# Editing a helical minibinder against arginine decarboxylase

This site on arginine decarboxylase poses a mixed chemical problem. A helix presents methionines and a tyrosine among lysines and glutamates, while nearby strands and loops offer more charges and exposed backbone. A binder must cover the nonpolar surface without stranding polar groups away from water or a partner.

Target sequence: MYLPKKIVLTSGYGVSDTELNSFDNALINAGINDFNLVKVSSIAPKGFSFADSNFLKNLKRGTVLHCILARYTTKLEENIASAICLLKTNDIGLITEYSGACTEKYAREMVLKMAETMCSQRSLKKEEVYFTSIEYKAKKQFSTVISACILV

Starting binder: GEEQLRRLEALRAQVMINFLFAMMDEHNEIREHYAEAVERNGESDELYRERAARVEAFEQYAEERSKEIDAAFDAMEEEVARQ

The predicted pose of the binder on its target:
Amino acid sequence: MYLPKKIVLTSGYGVSDTELNSFDNALINAGINDFNLVKVSSIAPKGFSFADSNFLKNLKRGTVLHCILARYTTKLEENIASAICLLKTNDIGLITEYSGACTEKYAREMVLKMAETMCSQRSLKKEEVYFTSIEYKAKKQFSTVISACILV
Amino acid sequence: GEEQLRRLEALRAQVMINFLFAMMDEHNEIREHYAEAVERNGESDELYRERAARVEAFEQYAEERSKEIDAAFDAMEEEVARQ
Repeated sequence: MYLPKKIVLTSGYGVSDTELNSFDNALINAGINDFNLVKVSSIAPKGFSFADSNFLKNLKRGTVLHCILARYTTKLEENIASAICLLKTNDIGLITEYSGACTEKYAREMVLKMAETMCSQRSLKKEEVYFTSIEYKAKKQFSTVISACILV
Repeated sequence: GEEQLRRLEALRAQVMINFLFAMMDEHNEIREHYAEAVERNGESDELYRERAARVEAFEQYAEERSKEIDAAFDAMEEEVARQ
């Protein structure tokens, strides 16, 4: 049984001739490449803190990392974006994600509203909002944007 | 009172979630429309600009409508707080 204590928020983009490699390049750009990412739902524990900027760089490659992940890949010429919101409350943290063929502003608004709704439904008190997001104007090549909330 | 404010906040959450799902559905329909057009006719600068303009207008509409919902609830909550 495992209770994470630290959070890393990061975003990245990647471009390649294949979908898989565009995603791998996005992981590299976000600084979370060469880990085993395990997706979890939407909750941060009470009392979380943020890891420093070099925390992930000092982990052994192949380490299993639990995360919330927003990802979107396109081969069309369009603007793509991803965003994660971490809403700190008087108890748990609420994590939402959104991605699509949209602006970064839209993605950020969506994740904020989703998190605020989750907060209200649980009758929690909103204390602070944190974001990670990115947008990329895709060309006619596989392009991927990601945003990730890593729980460690 | 406090109970009325709690009920307003619950209603705000319900209204907002319904709106957000409707906007997600509409956004996907726009995306699907232009994906089909590209499949039939290929990419073009005209199609790109049309898609970009339509997405921008939709996103602006969604933002404005969301702000209207919040403003309406803010006003109702302020009225209750004065009582």

The binder has 83 residues and meets the target with two helices joined by a loop. All structures and binding effects here come from computation, and none has been measured in a laboratory. Each design is made from, and compared with, the best so far, called the working design.

## Y48K

Y48K is computed to be favorable. On the binder's second helix, Tyr48 rests against target Glu77. Lys48 keeps that contact and adds a salt bridge, which plausibly explains the gain, although binder His27 loses its packing against target Tyr106. The edit enters the working design.

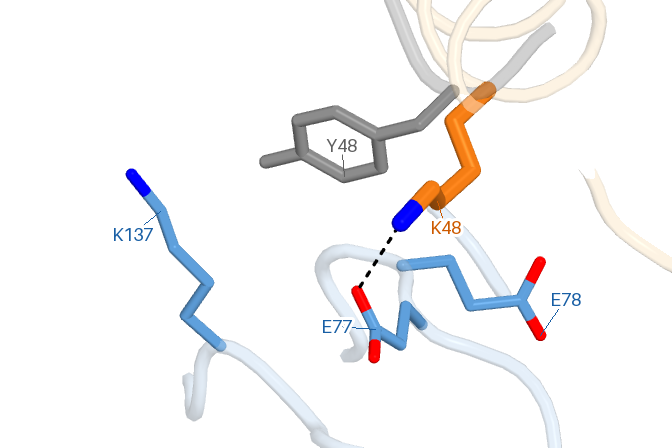
Y48K is shown with the old side chain in gray, the new one in orange, and target Glu77, Glu78 and Lys137 in blue. Only one of the repeated predictions is pictured each time, with dashes for its possible hydrogen bonds; the discussion ignores those that don't recur across predictions.

## D70H

D70H is computed to be strongly unfavorable. Binder Asp70, on the second helix, forms a salt bridge with target Lys113. With histidine, the binder cannot be placed reliably, perhaps because a mostly neutral ring cannot replace that charge pair. Asp70 stays.

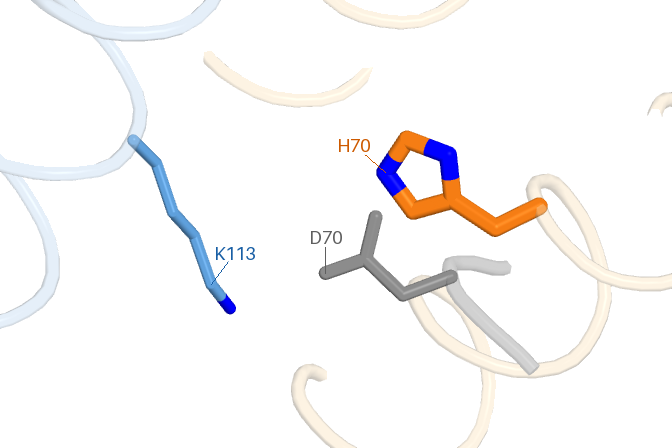
D70H is shown beside target Lys113.

## E59F

The E59F design is computed to be highly unfavorable and is dropped. Glu59, on the binder's second helix, hydrogen-bonds to the backbone and side chain of target Thr103 and lies against Cys102 and Tyr106. Phenylalanine cannot make those bonds, a likely reason that no dependable complex emerges.

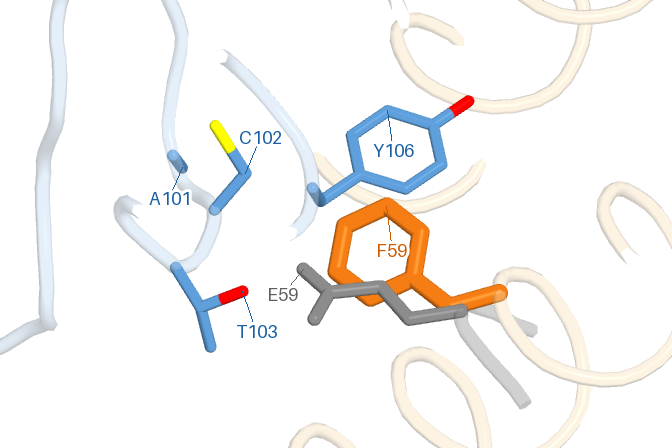
E59F is shown with target Ala101, Cys102, Thr103 and Tyr106.

## R31V and D70Q

Together, R31V and D70Q are computed to be very unfavorable. Valine lacks the reach of the binder's first-helix Arg31, which meets target Tyr72, and glutamine removes the charge facing target Lys113. The binder's placement becomes uncertain, and either edit could be responsible. Neither is kept.

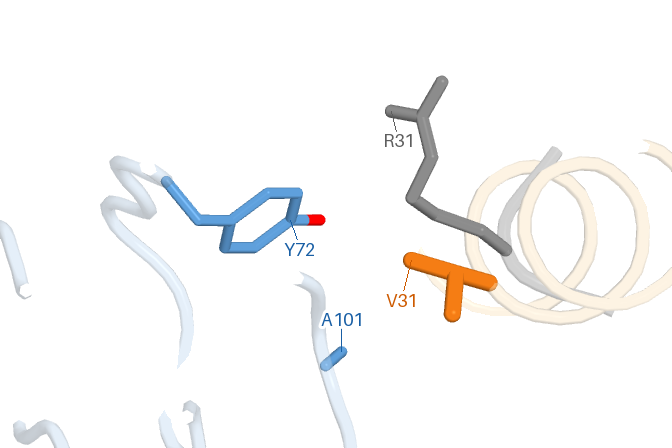
R31V appears near target Tyr72 and Ala101.

## M23R

M23R is computed to be strongly unfavorable and is set aside. Met23, on the binder's first helix, only grazes target Tyr106, yet arginine leaves the complex poorly defined. So slight a contact does not explain so large an effect.

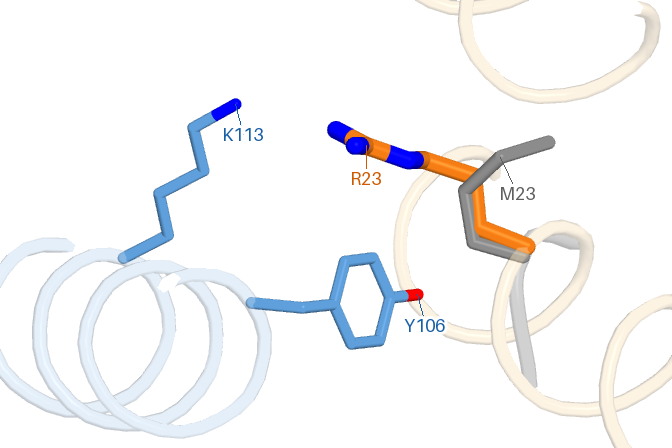
M23R is drawn with target Tyr106 and Lys113.

## R31N and K48E

Pairing R31N with K48E is computed to be highly unfavorable. Asparagine shortens the side chain that reaches target Tyr72, while glutamate puts a like charge where binder Lys48 pairs with target Glu77. Both could hurt, but there is no trustworthy structure to inspect. The working design stands.

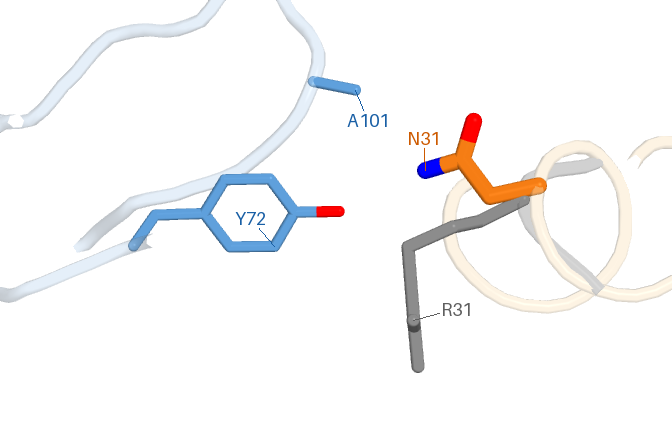
R31N is laid onto the earlier design's pose, near target Tyr72 and Ala101.

## A35V

A35V is computed to be strongly favorable and is carried forward. Ala35, on the binder's first helix, has no steady partner, whereas valine brushes target Leu76. Elsewhere, binder Ala13, His27 and Arg51 gain packing against target Gln121, Tyr106 and Glu78, respectively, while His27 loses hydrogen bonds to target Tyr98 and the Ala101 backbone. The gain may therefore reflect a wider settling of the interface as well as the small nonpolar contact.

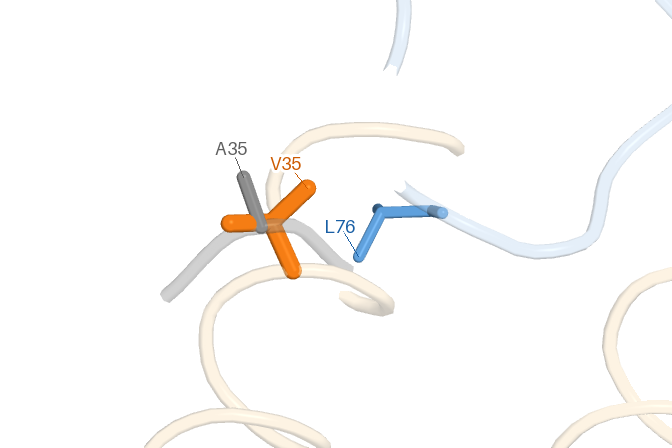
A35V is shown beside target Leu76.

## F58M and E59A

The combination of F58M and E59A is computed to be very unfavorable and is discarded. Binder Phe58 and Glu59 both lie against target Tyr106, and Glu59 hydrogen-bonds to target Thr103. The variant has no clear docking position. Losing those bonds would fit the E59F result, but removing the aromatic ring may also matter.

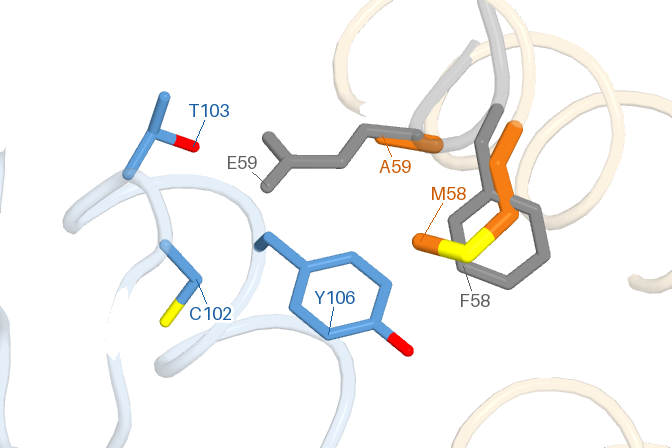
E59A and F58M are overlaid on the earlier design's pose, with target Cys102, Thr103 and Tyr106.

## A10Q, I17F and K48Y

As a set, A10Q, I17F and K48Y are computed to be favorable. On the binder's first helix, position 10 has no steady contact before or after. Phe17 keeps isoleucine's contact with target Thr117 and also reaches Met118, whose flexible sulfur-containing chain suits an aromatic ring. Binder Tyr48 still lies against target Glu77 but gives up the salt bridge.

Binder Met16 now meets target Thr117, and binder Tyr34 hydrogen-bonds to the target's Glu77 backbone, while binder Arg51 and Phe58 lose packing. Better nonpolar coverage is a plausible cause, though no edit is isolated. All three join the working design.

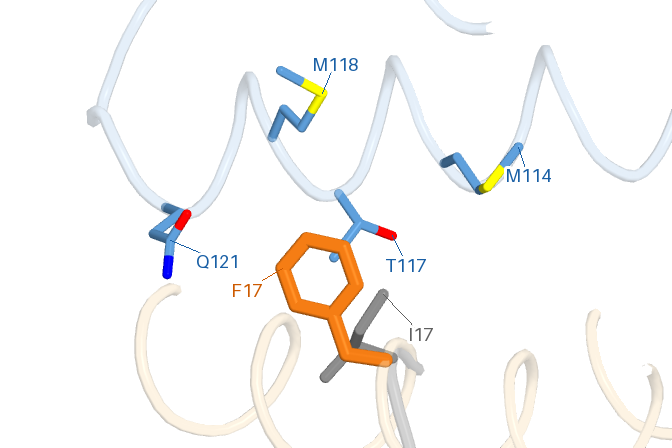
I17F is shown among target Met114, Thr117, Met118 and Gln121.

## E63A

E63A is computed to be roughly neutral. On the binder's second helix, Glu63 forms a salt bridge with target Lys105 but also sits against the like-charged Glu109 of the target. Alanine merely skims Glu109, so the lost attraction and relieved repulsion may cancel. The edit is not adopted.

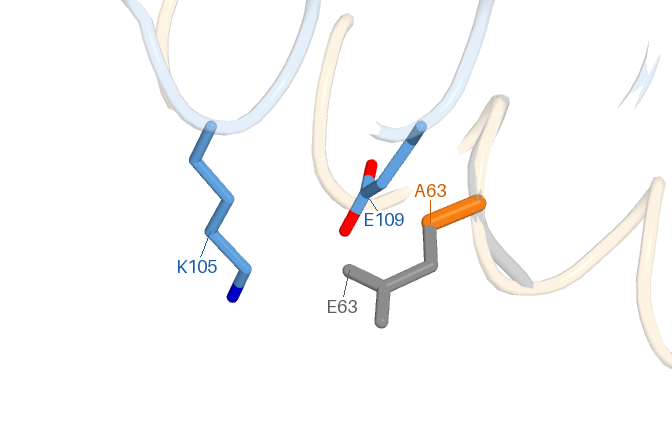
E63A appears with target Lys105 and Glu109.

## A13H and L20F

A13H with L20F is computed to be strongly unfavorable. At binder position 13, histidine trades alanine's contact with target Gln121 for Glu116, Thr117 and Ser120, including a backbone hydrogen bond to Thr117. Binder Phe20 keeps leucine's contacts with target Met110 and Lys113 but loses Met114. Among other shifts, binder Phe17 leaves target Met118, and binder Glu9 loses its hydrogen bond to target Ser120. The added bulk may disturb the fit over the methionines. Both edits are dropped.

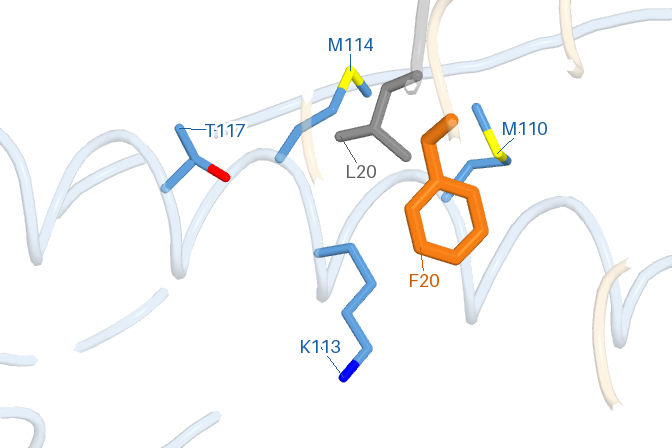
L20F is drawn with target Met110, Lys113, Met114 and Thr117.

## F17D and H27L

The design carrying F17D and H27L is computed to be highly unfavorable and is not kept. Binder Phe17 covers target Thr117 and Met118, and binder His27 meets target Cys102 and Tyr106. No reliable arrangement is found after the edits. A charge on the methionine patch is probably costly, although the leucine may contribute.

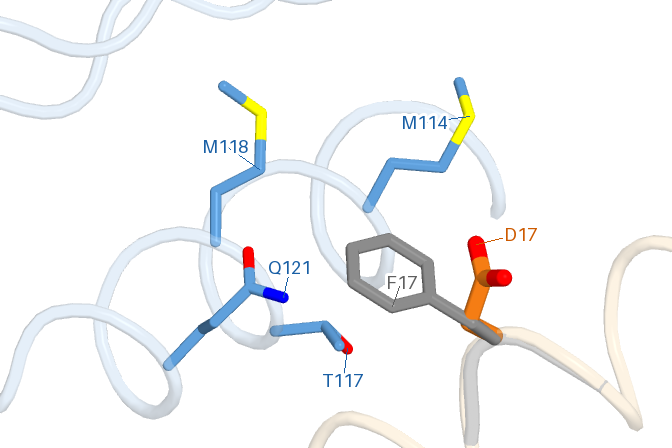
F17D is placed on the earlier design's pose, near target Met114, Thr117, Met118 and Gln121.

## R31N and E59V

R31N plus E59V is computed to be very unfavorable. In the working design, Arg31 hydrogen-bonds to target Tyr72, pairs with Glu78 and touches Ala101. Asparagine is shorter and uncharged, and valine's side chain cannot hydrogen-bond to target Thr103. Losing these polar anchors may be why the binding mode becomes uncertain. Neither edit is retained.

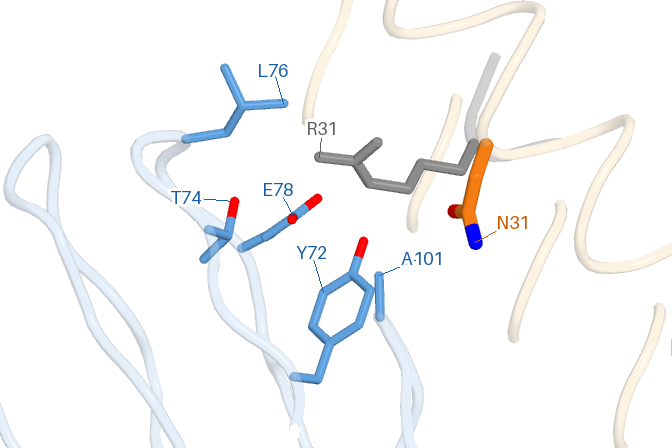
R31N is shown with target Tyr72, Thr74, Leu76, Glu78 and Ala101.

## Q10N, V38A and E63F

Combining Q10N, V38A and E63F is computed to be strongly unfavorable. In the binder, position 10 still lacks a steady partner, Ala38 loses valine's light touch on target Leu76, and Phe63 meets target Glu109 without the salt bridge to Lys105. Binder Val35 packs more firmly against target Leu76, but contacts with target Met114, Met118 and the Glu77 backbone are lost. These scattered losses may explain the result, though they point to no single edit. The working design is unchanged.

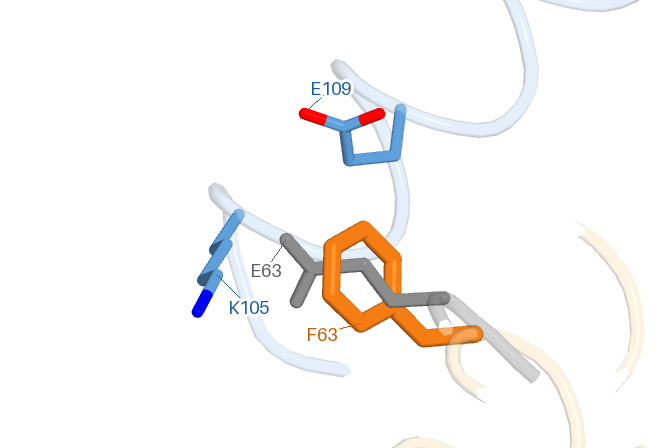
E63F appears beside target Lys105 and Glu109.

## A13I

A13I is computed to make little difference. Binder Ile13 keeps alanine's contact with target Gln121 and adds Thr117 and Ser120, while binder Phe58 regains target Tyr106. More contact need not improve predicted binding, and Ala13 stays.

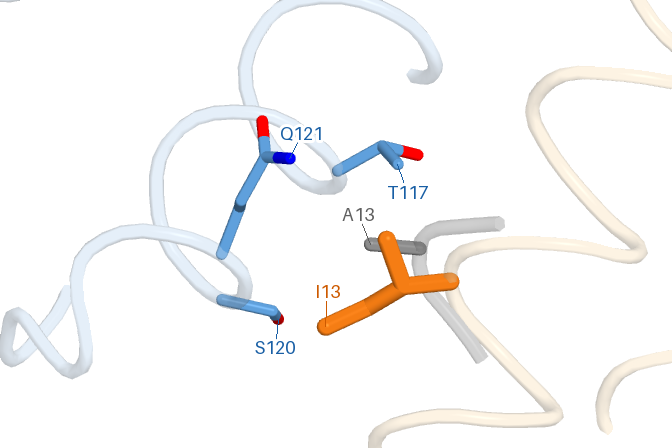
A13I is drawn with target Thr117, Ser120 and Gln121.

## R31K, E43A and E59L

Together, R31K, E43A and E59L are computed to be highly unfavorable. Lysine keeps the charge facing target Glu78 but lacks arginine's broad hydrogen-bonding group. Alanine removes the binder's loop Glu43, which bonds to the target's Glu77 backbone, despite their like charges, and touches Lys140. Leucine cannot replace glutamate's bonds to target Thr103. With no credible complex, the causes remain unresolved, and all three are discarded.

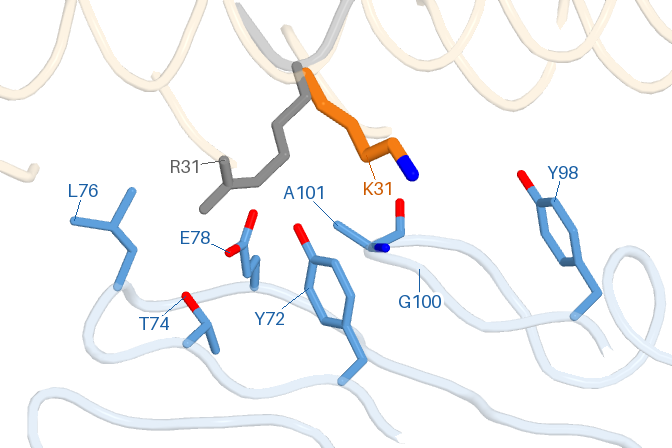
R31K is laid onto the earlier design's pose, with target residues including Tyr72, Glu78, Tyr98 and Ala101.

## E9K and E63I

E9K with E63I is computed to be favorable, and both are kept. On the binder's first helix, Lys9 gives up glutamate's hydrogen bond to target Ser120 and only brushes Ser120 and Ser123. Binder Ile63 loses the salt bridge but nestles against target Lys105, Tyr106 and Glu109. Binder Ser66 gains contact with target Lys113, while binder Met24 loses target Met114. Since E63A is neutral, new packing is a likelier explanation than charge removal at position 63 alone, though E9K may contribute.

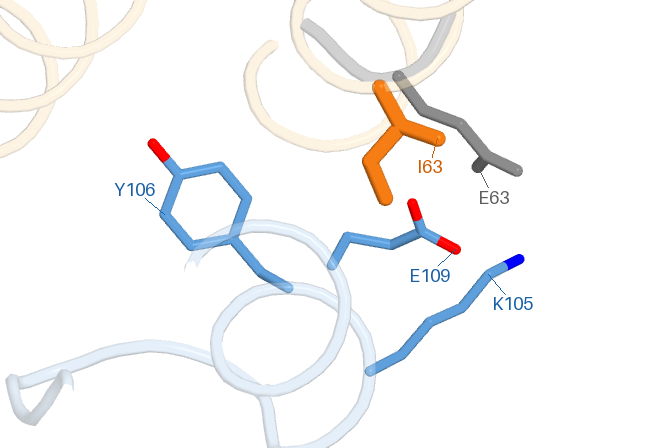
E63I is shown with target Lys105, Tyr106 and Glu109.

## The final design

The best design overall carries E9K, A10Q, I17F, A35V and E63I, with position 48 back to tyrosine. It is computed to be far more favorable than the start, and its interface is predicted with confidence.

Final binder: GEEQLRRLKQLRAQVMFNFLFAMMDEHNEIREHYVEAVERNGESDELYRERAARVEAFEQYAIERSKEIDAAFDAMEEEVARQ

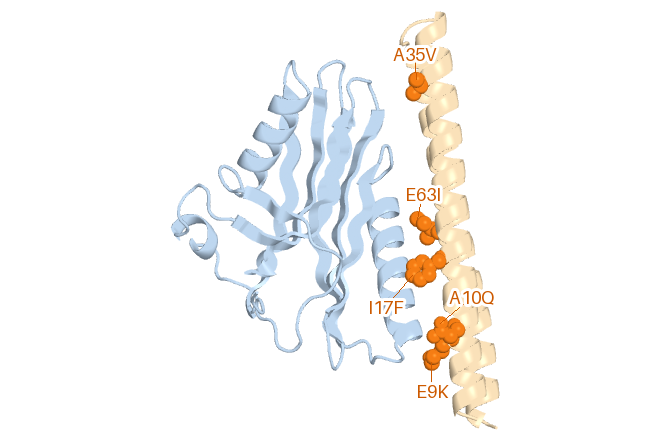
The final complex shows the target in pale blue and the binder in pale orange, with side chains that differ from the start as orange spheres.

## What this target wants

The predictions favor a nonpolar face over the target's helix: binder Met16, Phe17, Leu20 and Met24 together cover target Met110, Met114 and Thr117. They also favor valine at binder position 35, near target Leu76, the largest gain from a single edit. Binder position 63 can do without its salt bridge and accommodates isoleucine, position 48 accepts lysine or tyrosine against target Glu77, and position 13 accepts alanine or isoleucine.

Around this packing, the predictions favor keeping the binder's polar anchors: Glu59 for target Thr103, Asp70 for target Lys113, and Arg31 for target Tyr72 and Glu78. Single edits support the first two, while Arg31 changes only alongside other residues.

They disfavor replacing those anchors or putting arginine at binder position 23. Combined edits also caution, less directly, against acidic side chains at binder positions 17 and 48, and against pairing His13 with Phe20.